The target was the tail protein from the Rhizobium/Agrobacterium group.

Target sequence: MTETVTVALAKPVTNGETTITELTFREPTVGDLIIGDQMNGQLSKMTAILASISDTPLPAFKKIGAKDFSKIVTATAGLLGNEKKKDTTGG

Starting antibody Fv, numbered sequentially along each chain: VH: QVQLVQSGAEVKKPGASVKVSCKASGYSYVDDGISWVRQAPGQGLEWMGWINLYNGGTSYNQKLQGRVTMTTDTSTSTAYMELRSLRSDDTAVYYCARAAFSSGLGIAYWGQGTLVTVSS VL: DIVMTQSPDSLAVSLGERATINCKSSQSLIDEDLEIPLITWYQQKPGQPPKLLIYWALFRASGVPDRFSGSGSGTDFTLTISSLQAEDVAVYYCQSELNDKYTFGQGTKLEIK

Predicted structure:
């Protein structure tokens, strides 16, 4: 079972002739994380991984406005960040 | 949920070394680093360096190069910062801190601080 | 190395009034591809570790009241408190990220007038 998060864009972006109005983010694979390791800087790493796990070409993903990007970061924190922890025991 | 618990206060003499521990809970594939930041009494924040818990890579403040070593023990989820050849102006509160993905990888999680006093 | 210079070093503002704190970097902090400045603002009260307020120059961290806002681009950045509250008495720091190194400004002390 694959966990996903869907985020609607307040300002849609174009990919060629396609208009992207929302993005769906899946759990990363090792392949996705390797893409991030090829980037210089934290923002570029974050951006590349998010583009990869939403199956969106990086040039199109980079057209996302900063407000929508901040919303995406917040929404995907459970997939990529240390905001969620599944504890099996108290300690 | 993310917590950083540091070792207790230390009193050291000039020329000695100090090693501060930081036990971390929680982790992430993207923002898996520990920064060390110190603050001398009445002074501002000084970033000392960062260690990547994922691959062990480090980046140090150039002013402290040669005197600082950061290490990790993944089996205990503990990061360490060792400062050698202590001087009286190394008296400070030493924080470990961790980035939060949801805050654009800004340093959102801070340990309680460890006071290191260097006096003769 | 990058230098972060805050101004003023201290200020006093009456309750309910606007407080403005400036931060200048010695180098541009904008990522050319995304045009997002890599600057963060922190609040620190006595005896406490810093608390993250604003990331990427513009965005409030979770739980930060909306009276706090950030602005600026390039090398000049501003933290604004639109209506000062008593609990906002603190020292404020800007912080840059460049080449996997972080640099803090010297701090700005905010007091009630």
């Amino acid at each position: 079972m694959t966990e996903t998060v869907t985020v609607a864009l307040a300002k849609p972006v174009t990919n060629g002739e396609t208009t992207i109005t929302e993005l769906t983010f899946r759990e990363p694979t090792v392949g996705d994380l390797i893409i991030g390791d090829q980037m210089n800087g934290q923002l570029s790493k974050m951006t590349a991984i998010l583009a990869s796990i939403s199956d969106t070409p990086l040039p199109a993903f980079k057209k996302i406005g900063a407000k929508d990007f901040s919303k995406i970061v917040t929404a995907t924190a459970g997939l990529l960040g240390n905001e969620k922890k599944k504890d099996t025991t108290g300690g | 949920q993310v917590q950083l618990v540091q070792s207790g206060a230390e009193v050291k003499k000039p020329g000695a070394s100090v090693k501060v521990s930081c036990k971390a809970s929680g982790y992430s594939y993207v923002d898996d680093g520990i920064s060390w930041v110190r603050q001398a009494p009445g002074q501002g924040l000084e970033w000392m360096g960062w260690i990547n818990l994922y691959n062990g890579g480090t980046s140090y403040n150039q002013k402290l190069q040669g005197r600082v070593t950061m290490t990790t023990d993944t089996s205990t989820s503990t990061a360490y910062m060792e400062l050698r050849s202590l001087r009286s102006d190394d008296t400070a509160v030493y924080y470990c801190a961790r980035a939060a993905f949801s805050s654009g990888l800004g340093i959102a999680y801070w340990g309680q601080g460890t006071l290191v006093t260097v006096s003769s | 190395d990058i230098v972060m210079t805050q101004s003023p070093d201290s200020l006093a503002v009456s309750l309910g009034e606007r407080a403005t704190i400036n931060c200048k970097s010695s180098q541009s902090l904008i990522d050319e591809d995304l045009e997002i400045p890599l600057i963060t603002w922190y609040q620190q009260k006595p005896g406490q570790p810093p608390k993250l307020l604003i990331y990427w120059a513009l965005f409030r961290a979770s739980g930060v009241p909306d009276r706090f806002s950030g602005s600026g681009s390039g090398t000049d950045f501003t933290l604004t408190i639109s209506s000062l509250q008593a609990e906002d008495v603190a020292v404020y720091y800007c912080q840059s990220e460049l080449n996997d190194k972080y640099t803090f400004g010297q701090g700005t002390k905010l007091e009630i007038k």

All structures and binding effects described here were computed, and none were measured.

## Mutant 1: leucine in CDR-H3

Heavy-chain A99L made the antibody a poorer predicted binder than the starting design, the initial reference. Alanine had hydrogen-bonded to target N82 through its backbone. Leucine's bulk may have disturbed that close approach, but the mutant could not be placed reliably on the target.

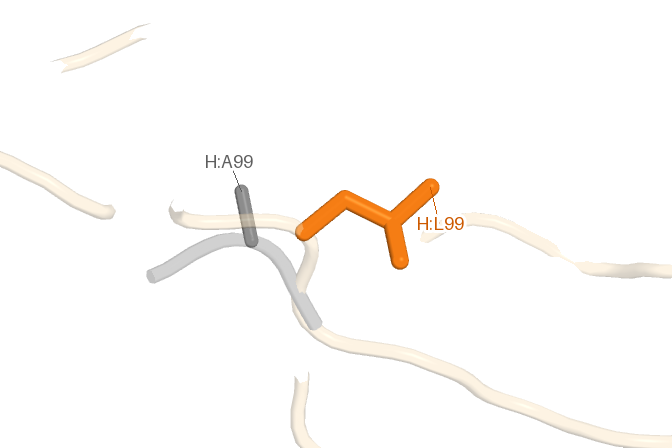
Heavy-chain A99L laid onto the reference pose, old side chain gray and new orange, with no target residue (otherwise blue) close enough to draw. Here and below, any dashes link polar atoms that lie close in one sampled model; only those that persist from model to model count as bonds in the text.

## Mutant 2: two size changes in CDR-H3

In the heavy-chain F101T/G104L mutant, the predicted hold on the target was weaker. F101 had covered a hydrophobic patch including target M46, V73, A77 and L80, while G104 grazed M46 and V73. With no dependable structure, lost coverage and new crowding both remained possible causes.

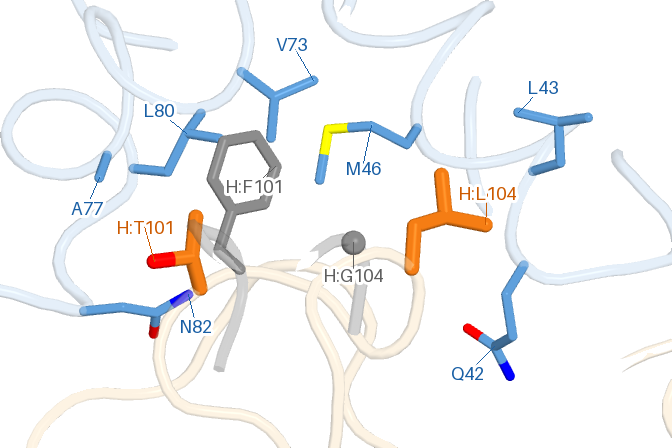
Heavy-chain F101T/G104L with target M46, V73, A77 and L80.

## Mutant 3: one glycine out, another in

Heavy-chain G104Q and light-chain D31G, placed in the reference, shifted predicted binding unfavorably. The pair added bulk beside target M46 and removed a side chain that had rested on target L43. Either could have hurt, and the new pose was uncertain.

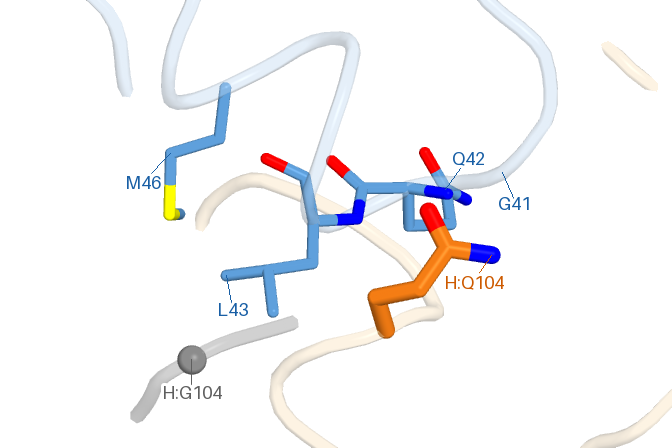
Heavy-chain G104Q laid onto the reference pose, near target G41, Q42, L43 and M46.

## Mutant 4: histidine in CDR-L1

Light-chain I36H was modeled next and appeared to impair binding. Isoleucine had lain against target L43 and F69, an oily surface that probably suited polar histidine less well. The new contacts could not be assigned.

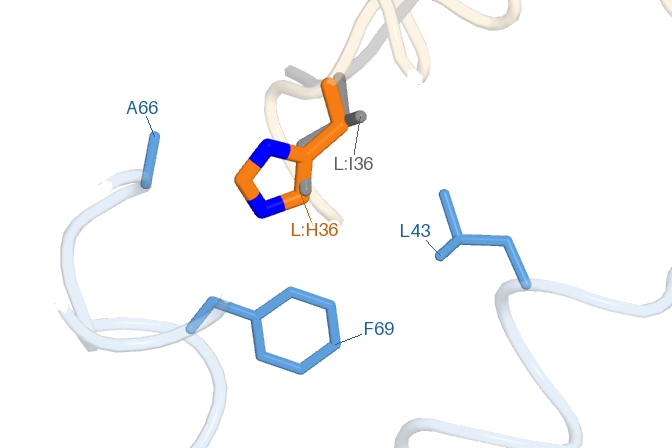
Light-chain I36H with target L43, A66 and F69.

## Mutant 5: a ring and an isomer

Heavy-chain A99F with light-chain L34I was predicted to bind less well than the reference. Phenylalanine enlarged the position beside target N82, while isoleucine reshaped a side chain that had touched target L43, T47 and K62. No clear pose emerged, though the result fitted a preference for a small heavy-chain residue 99.

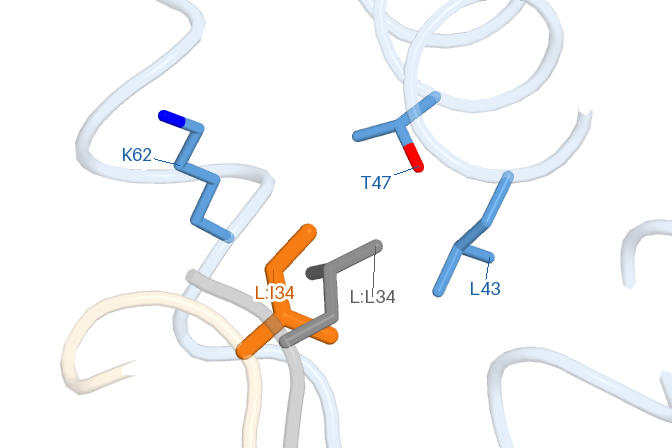
Light-chain L34I with target L43, T47 and K62.

## Mutant 6: polar residues in three loops

With heavy-chain G26K/Y109Q and light-chain I36D, the computed grip weakened. G26 had brushed target K85, Y109 had hydrogen-bonded to target E83, and I36 had met target L43 and F69. A charge against that hydrophobic pair was one plausible cost, but the structure was too uncertain to tell.

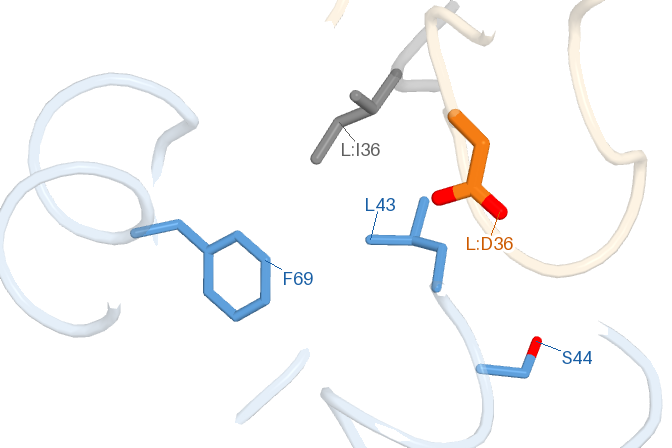
Light-chain I36D laid onto the reference pose, near target L43, S44 and F69.

## Mutant 7: neighbors in CDR-H3

Heavy-chain A100S/F101I produced a large favorable shift in predicted binding and became the reference. Isoleucine covered less than phenylalanine, keeping target A77 and L80, but its backbone gained a hydrogen bond to target E83. Heavy-chain residue 100 went from grazing target N82 to grazing E83.

Elsewhere, heavy-chain Y27 gained packing against target G81 and a backbone hydrogen bond with N82, and the heavy-chain Y29 backbone bonded to target K45. A smaller hydrophobic residue may have let both loops settle, although neither mutation was tested alone.

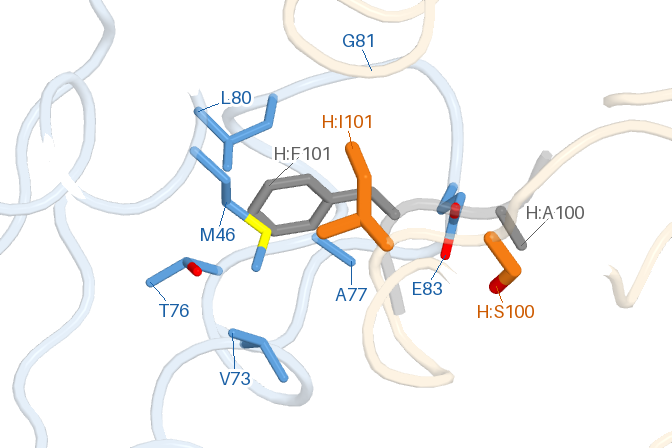
Heavy-chain A100S/F101I with target M46, V73, A77, L80 and E83.

## Mutant 8: leucine in CDR-H1

When modeled, heavy-chain G33L appeared to enhance binding, and it was carried forward. Glycine had scarcely reached target Q42, whereas leucine packed against it, presumably filling a gap. The heavy-chain S102 backbone also bonded to target T74 and heavy-chain Y109 leaned on target E83, though the heavy-chain Y29 bond to target K45 was lost.

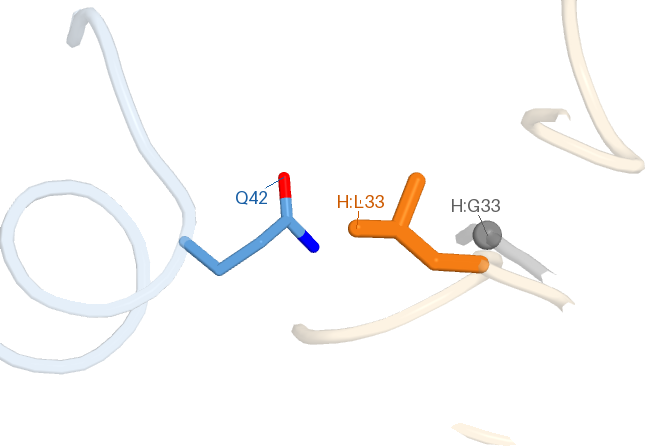
Heavy-chain G33L with target Q42.

## Mutant 9: two charges and a valine

Heavy-chain G26R/Y27E/S100V left the antibody far inferior to the reference in predicted binding. G26 had only skimmed target N82, but Y27 had packed against target G81 and N82, and S100 by now hydrogen-bonded to target E83. Losing the ring and the serine hydroxyl may have loosened this target loop, though no trustworthy pose showed how.

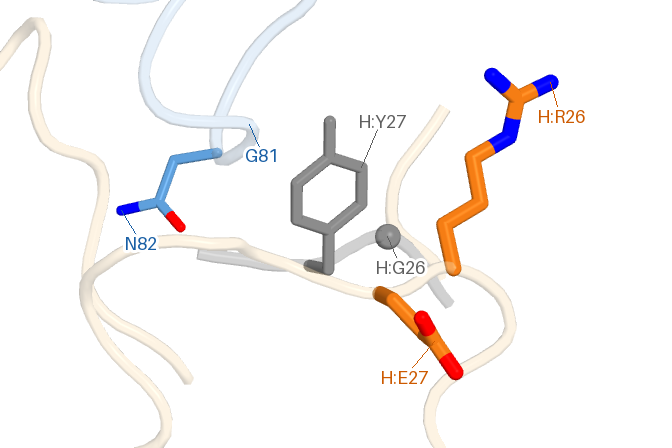
Heavy-chain G26R/Y27E with target G81 and N82.

## Mutant 10: moving a branch

In the heavy-chain L33I mutant, the expected hold was weaker. Both isomers touched target Q42. A backbone bond between heavy-chain Q1 and target N82 disappeared, while heavy-chain Y29 and D32 gained polar contacts with target K45. These mixed changes did not explain the decline.

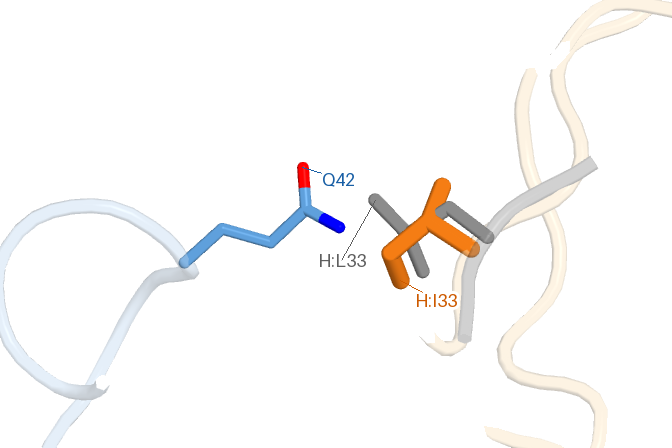
Heavy-chain L33I with target Q42.

## Mutant 11: two acids and a hydroxyl

Heavy-chain D31S/S102A with light-chain E35N moved predicted binding in a favorable direction, and all three joined the reference. A102 lost serine's side-chain bond to target E83 but kept its backbone bonds to T74 and E83. Light-chain residue 35 made no lasting contact before or after.

Heavy-chain S31 gave up a hydrogen bond to target Q42, but its neighbors stepped in: V30 packed against Q42, and D32 formed a backbone bond to Q42 and a salt bridge with target K45. That rearrangement may have outweighed the losses, which included light-chain L34's contact with target F69. No single mutation could be credited.

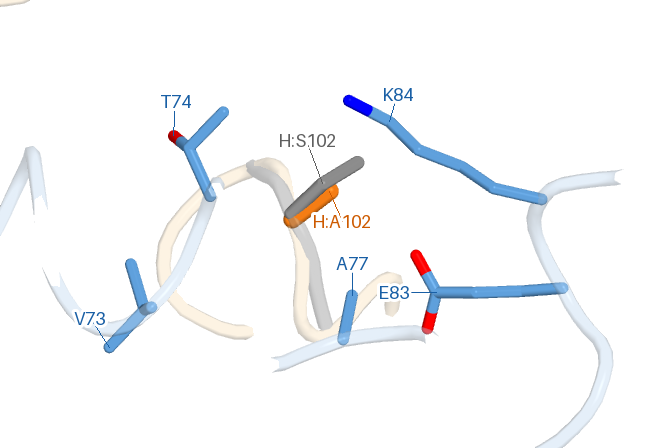
Heavy-chain S102A with target V73, T74, A77, E83 and K84.

## Mutant 12: two aromatics and a serine

Modeling heavy-chain Y29G/S100N with light-chain F59T suggested severely impaired binding. Y29 had nestled against target P28, L33 and L80, F59 had covered target A66, K67 and S70, and S100 had bonded to target E83. Removing both rings probably cost considerable packing, although the new pose was unresolved.

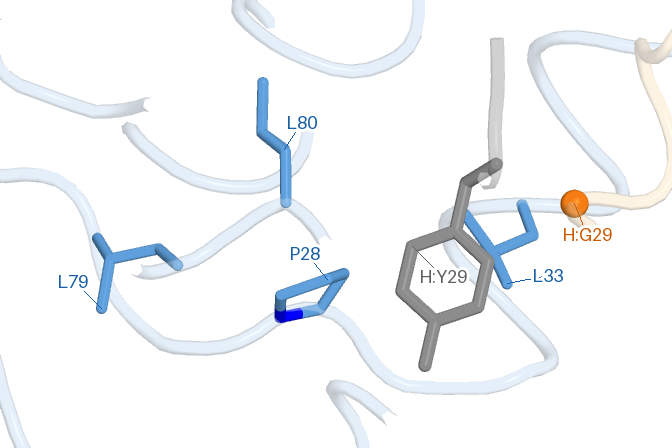
Heavy-chain Y29G with target P28, L33, L79 and L80.

## Mutant 13: two leucines and a glycine

Heavy-chain Y29L/A99L/A108G gave a far poorer predicted binder than the reference. L29 kept target L80 but lost P28 and L33. Heavy-chain residue 99 lost its faint contacts with target Q42 and E83, and heavy-chain 108 stayed off the interface. The pose shifted, and heavy-chain D32 lost its bonds to target Q42 and K45. New contacts from heavy-chain V30 and S31 apparently did not compensate.

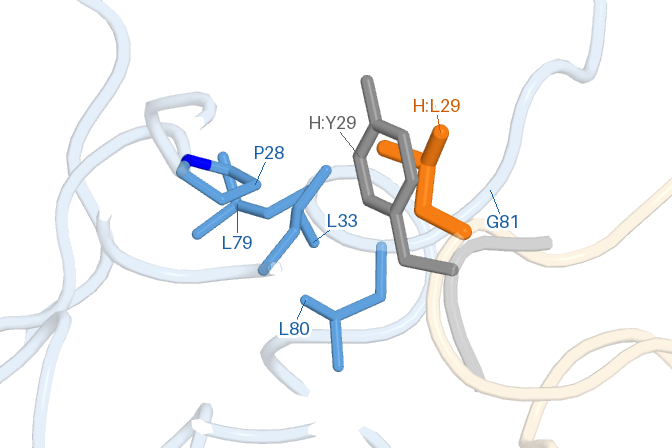
Heavy-chain Y29L with target P28, L33, L79, L80 and G81.

## Mutant 14: an isomer and an amide

With heavy-chain I101L and light-chain D33N, the modeled hold was weaker. Leucine preserved isoleucine's contacts with target A77, L80 and E83. Neutral asparagine lost aspartate's salt bridge to target K62, making it the likelier cause, though it was not tested separately.

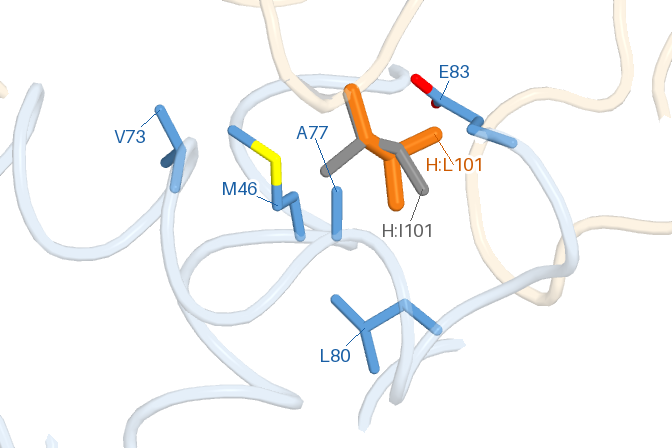
Heavy-chain I101L with target M46, V73, A77, L80 and E83.

## Mutant 15: three heavy-chain swaps

Heavy-chain Y29L/D32N/A108G shifted predicted binding sharply for the worse. This time L29 retained tyrosine's packing partners, and heavy-chain 108 again stayed clear of the target. However, neither L29 nor N32 bonded to target K45, N32 also let go of target Q42, and heavy-chain Y27 lost contacts with target G81 and N82. Together these suggested a loosened CDR-H1.

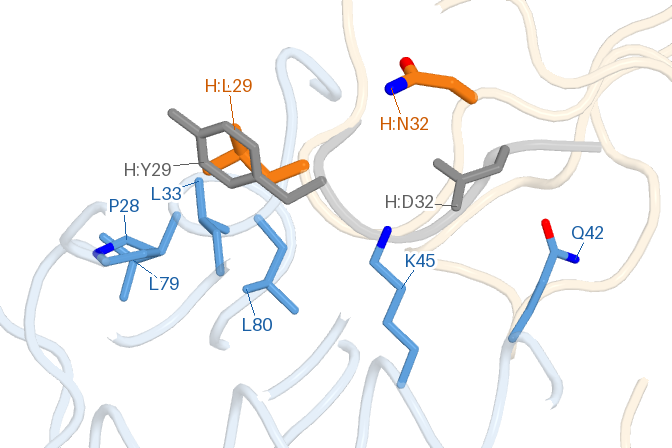
Heavy-chain Y29L/D32N with target P28, L33, Q42, K45 and L80.

## Mutant 16: positive charges on the light chain

In the model, light-chain L34R/S62K appeared to impair binding greatly. Arginine kept leucine's contacts with target L43 and T47, reached F69, and bonded to the target backbone at K62 and I64. The new lysine lost serine's slight contact with target K84, while heavy-chain V2 and A102 lost contacts with target E83 and T74, respectively. Repulsion from the nearby target lysines may have outweighed the new bonds.

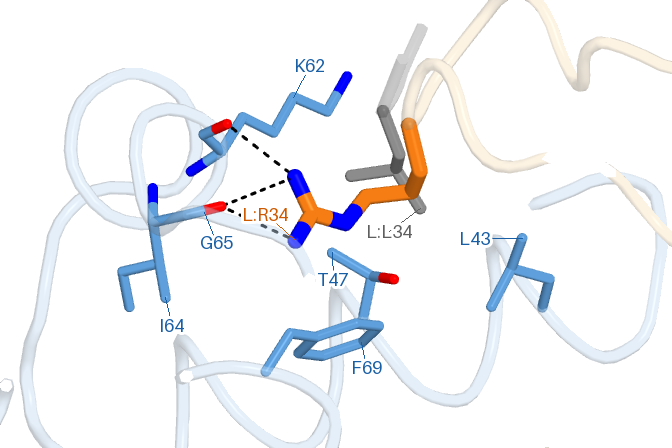
Light-chain L34R with target L43, T47, K62, I64 and F69.

## What the predictions favored

The best design was mutant 11, carrying heavy-chain D31S/G33L/A100S/F101I/S102A and light-chain E35N. It was predicted to bind far better than the start, with a confidently modeled interface.

Final sequence: VH: QVQLVQSGAEVKKPGASVKVSCKASGYSYVSDLISWVRQAPGQGLEWMGWINLYNGGTSYNQKLQGRVTMTTDTSTSTAYMELRSLRSDDTAVYYCARASIASGLGIAYWGQGTLVTVSS VL: DIVMTQSPDSLAVSLGERATINCKSSQSLIDEDLNIPLITWYQQKPGQPPKLLIYWALFRASGVPDRFSGSGSGTDFTLTISSLQAEDVAVYYCQSELNDKYTFGQGTKLEIK

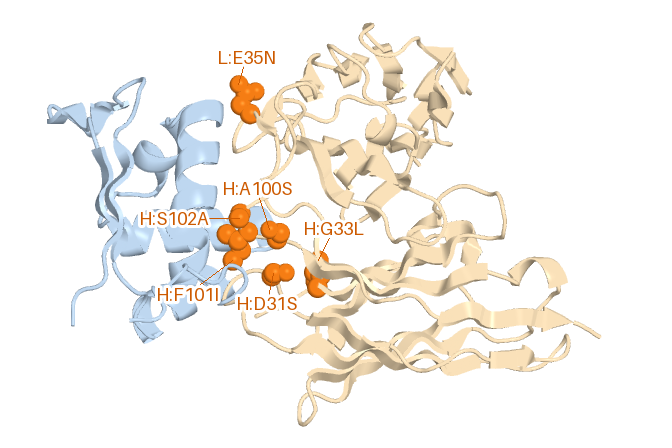
The final complex, with the target pale blue, the binder pale orange and side chains that differ from the start as orange spheres.

On the heavy chain, the predictions favored a compact hydrophobic residue at 101 against target A77 and L80, together with serine at 100, and leucine over glycine or isoleucine at 33 against target Q42. Heavy-chain tyrosines 27, 29 and 109 held the target's L80 to E83 stretch, helped by CDR-H3 backbone bonds, and an acid at heavy-chain 32 met target K45.

On the light chain, the favored design paired an acid at 33 with target K62, leucine at 34 with target L43 and T47, and aromatics at 55, 56 and 59 with the target helix around S70.

The predictions argued against leucine at heavy-chain 99 and histidine at light-chain 36. Less directly, because those mutations came in groups, they also discouraged enlarging heavy-chain G104, replacing the CDR-H1 tyrosines, neutralizing either salt-bridging aspartate, and adding positive charge near the target's lysines.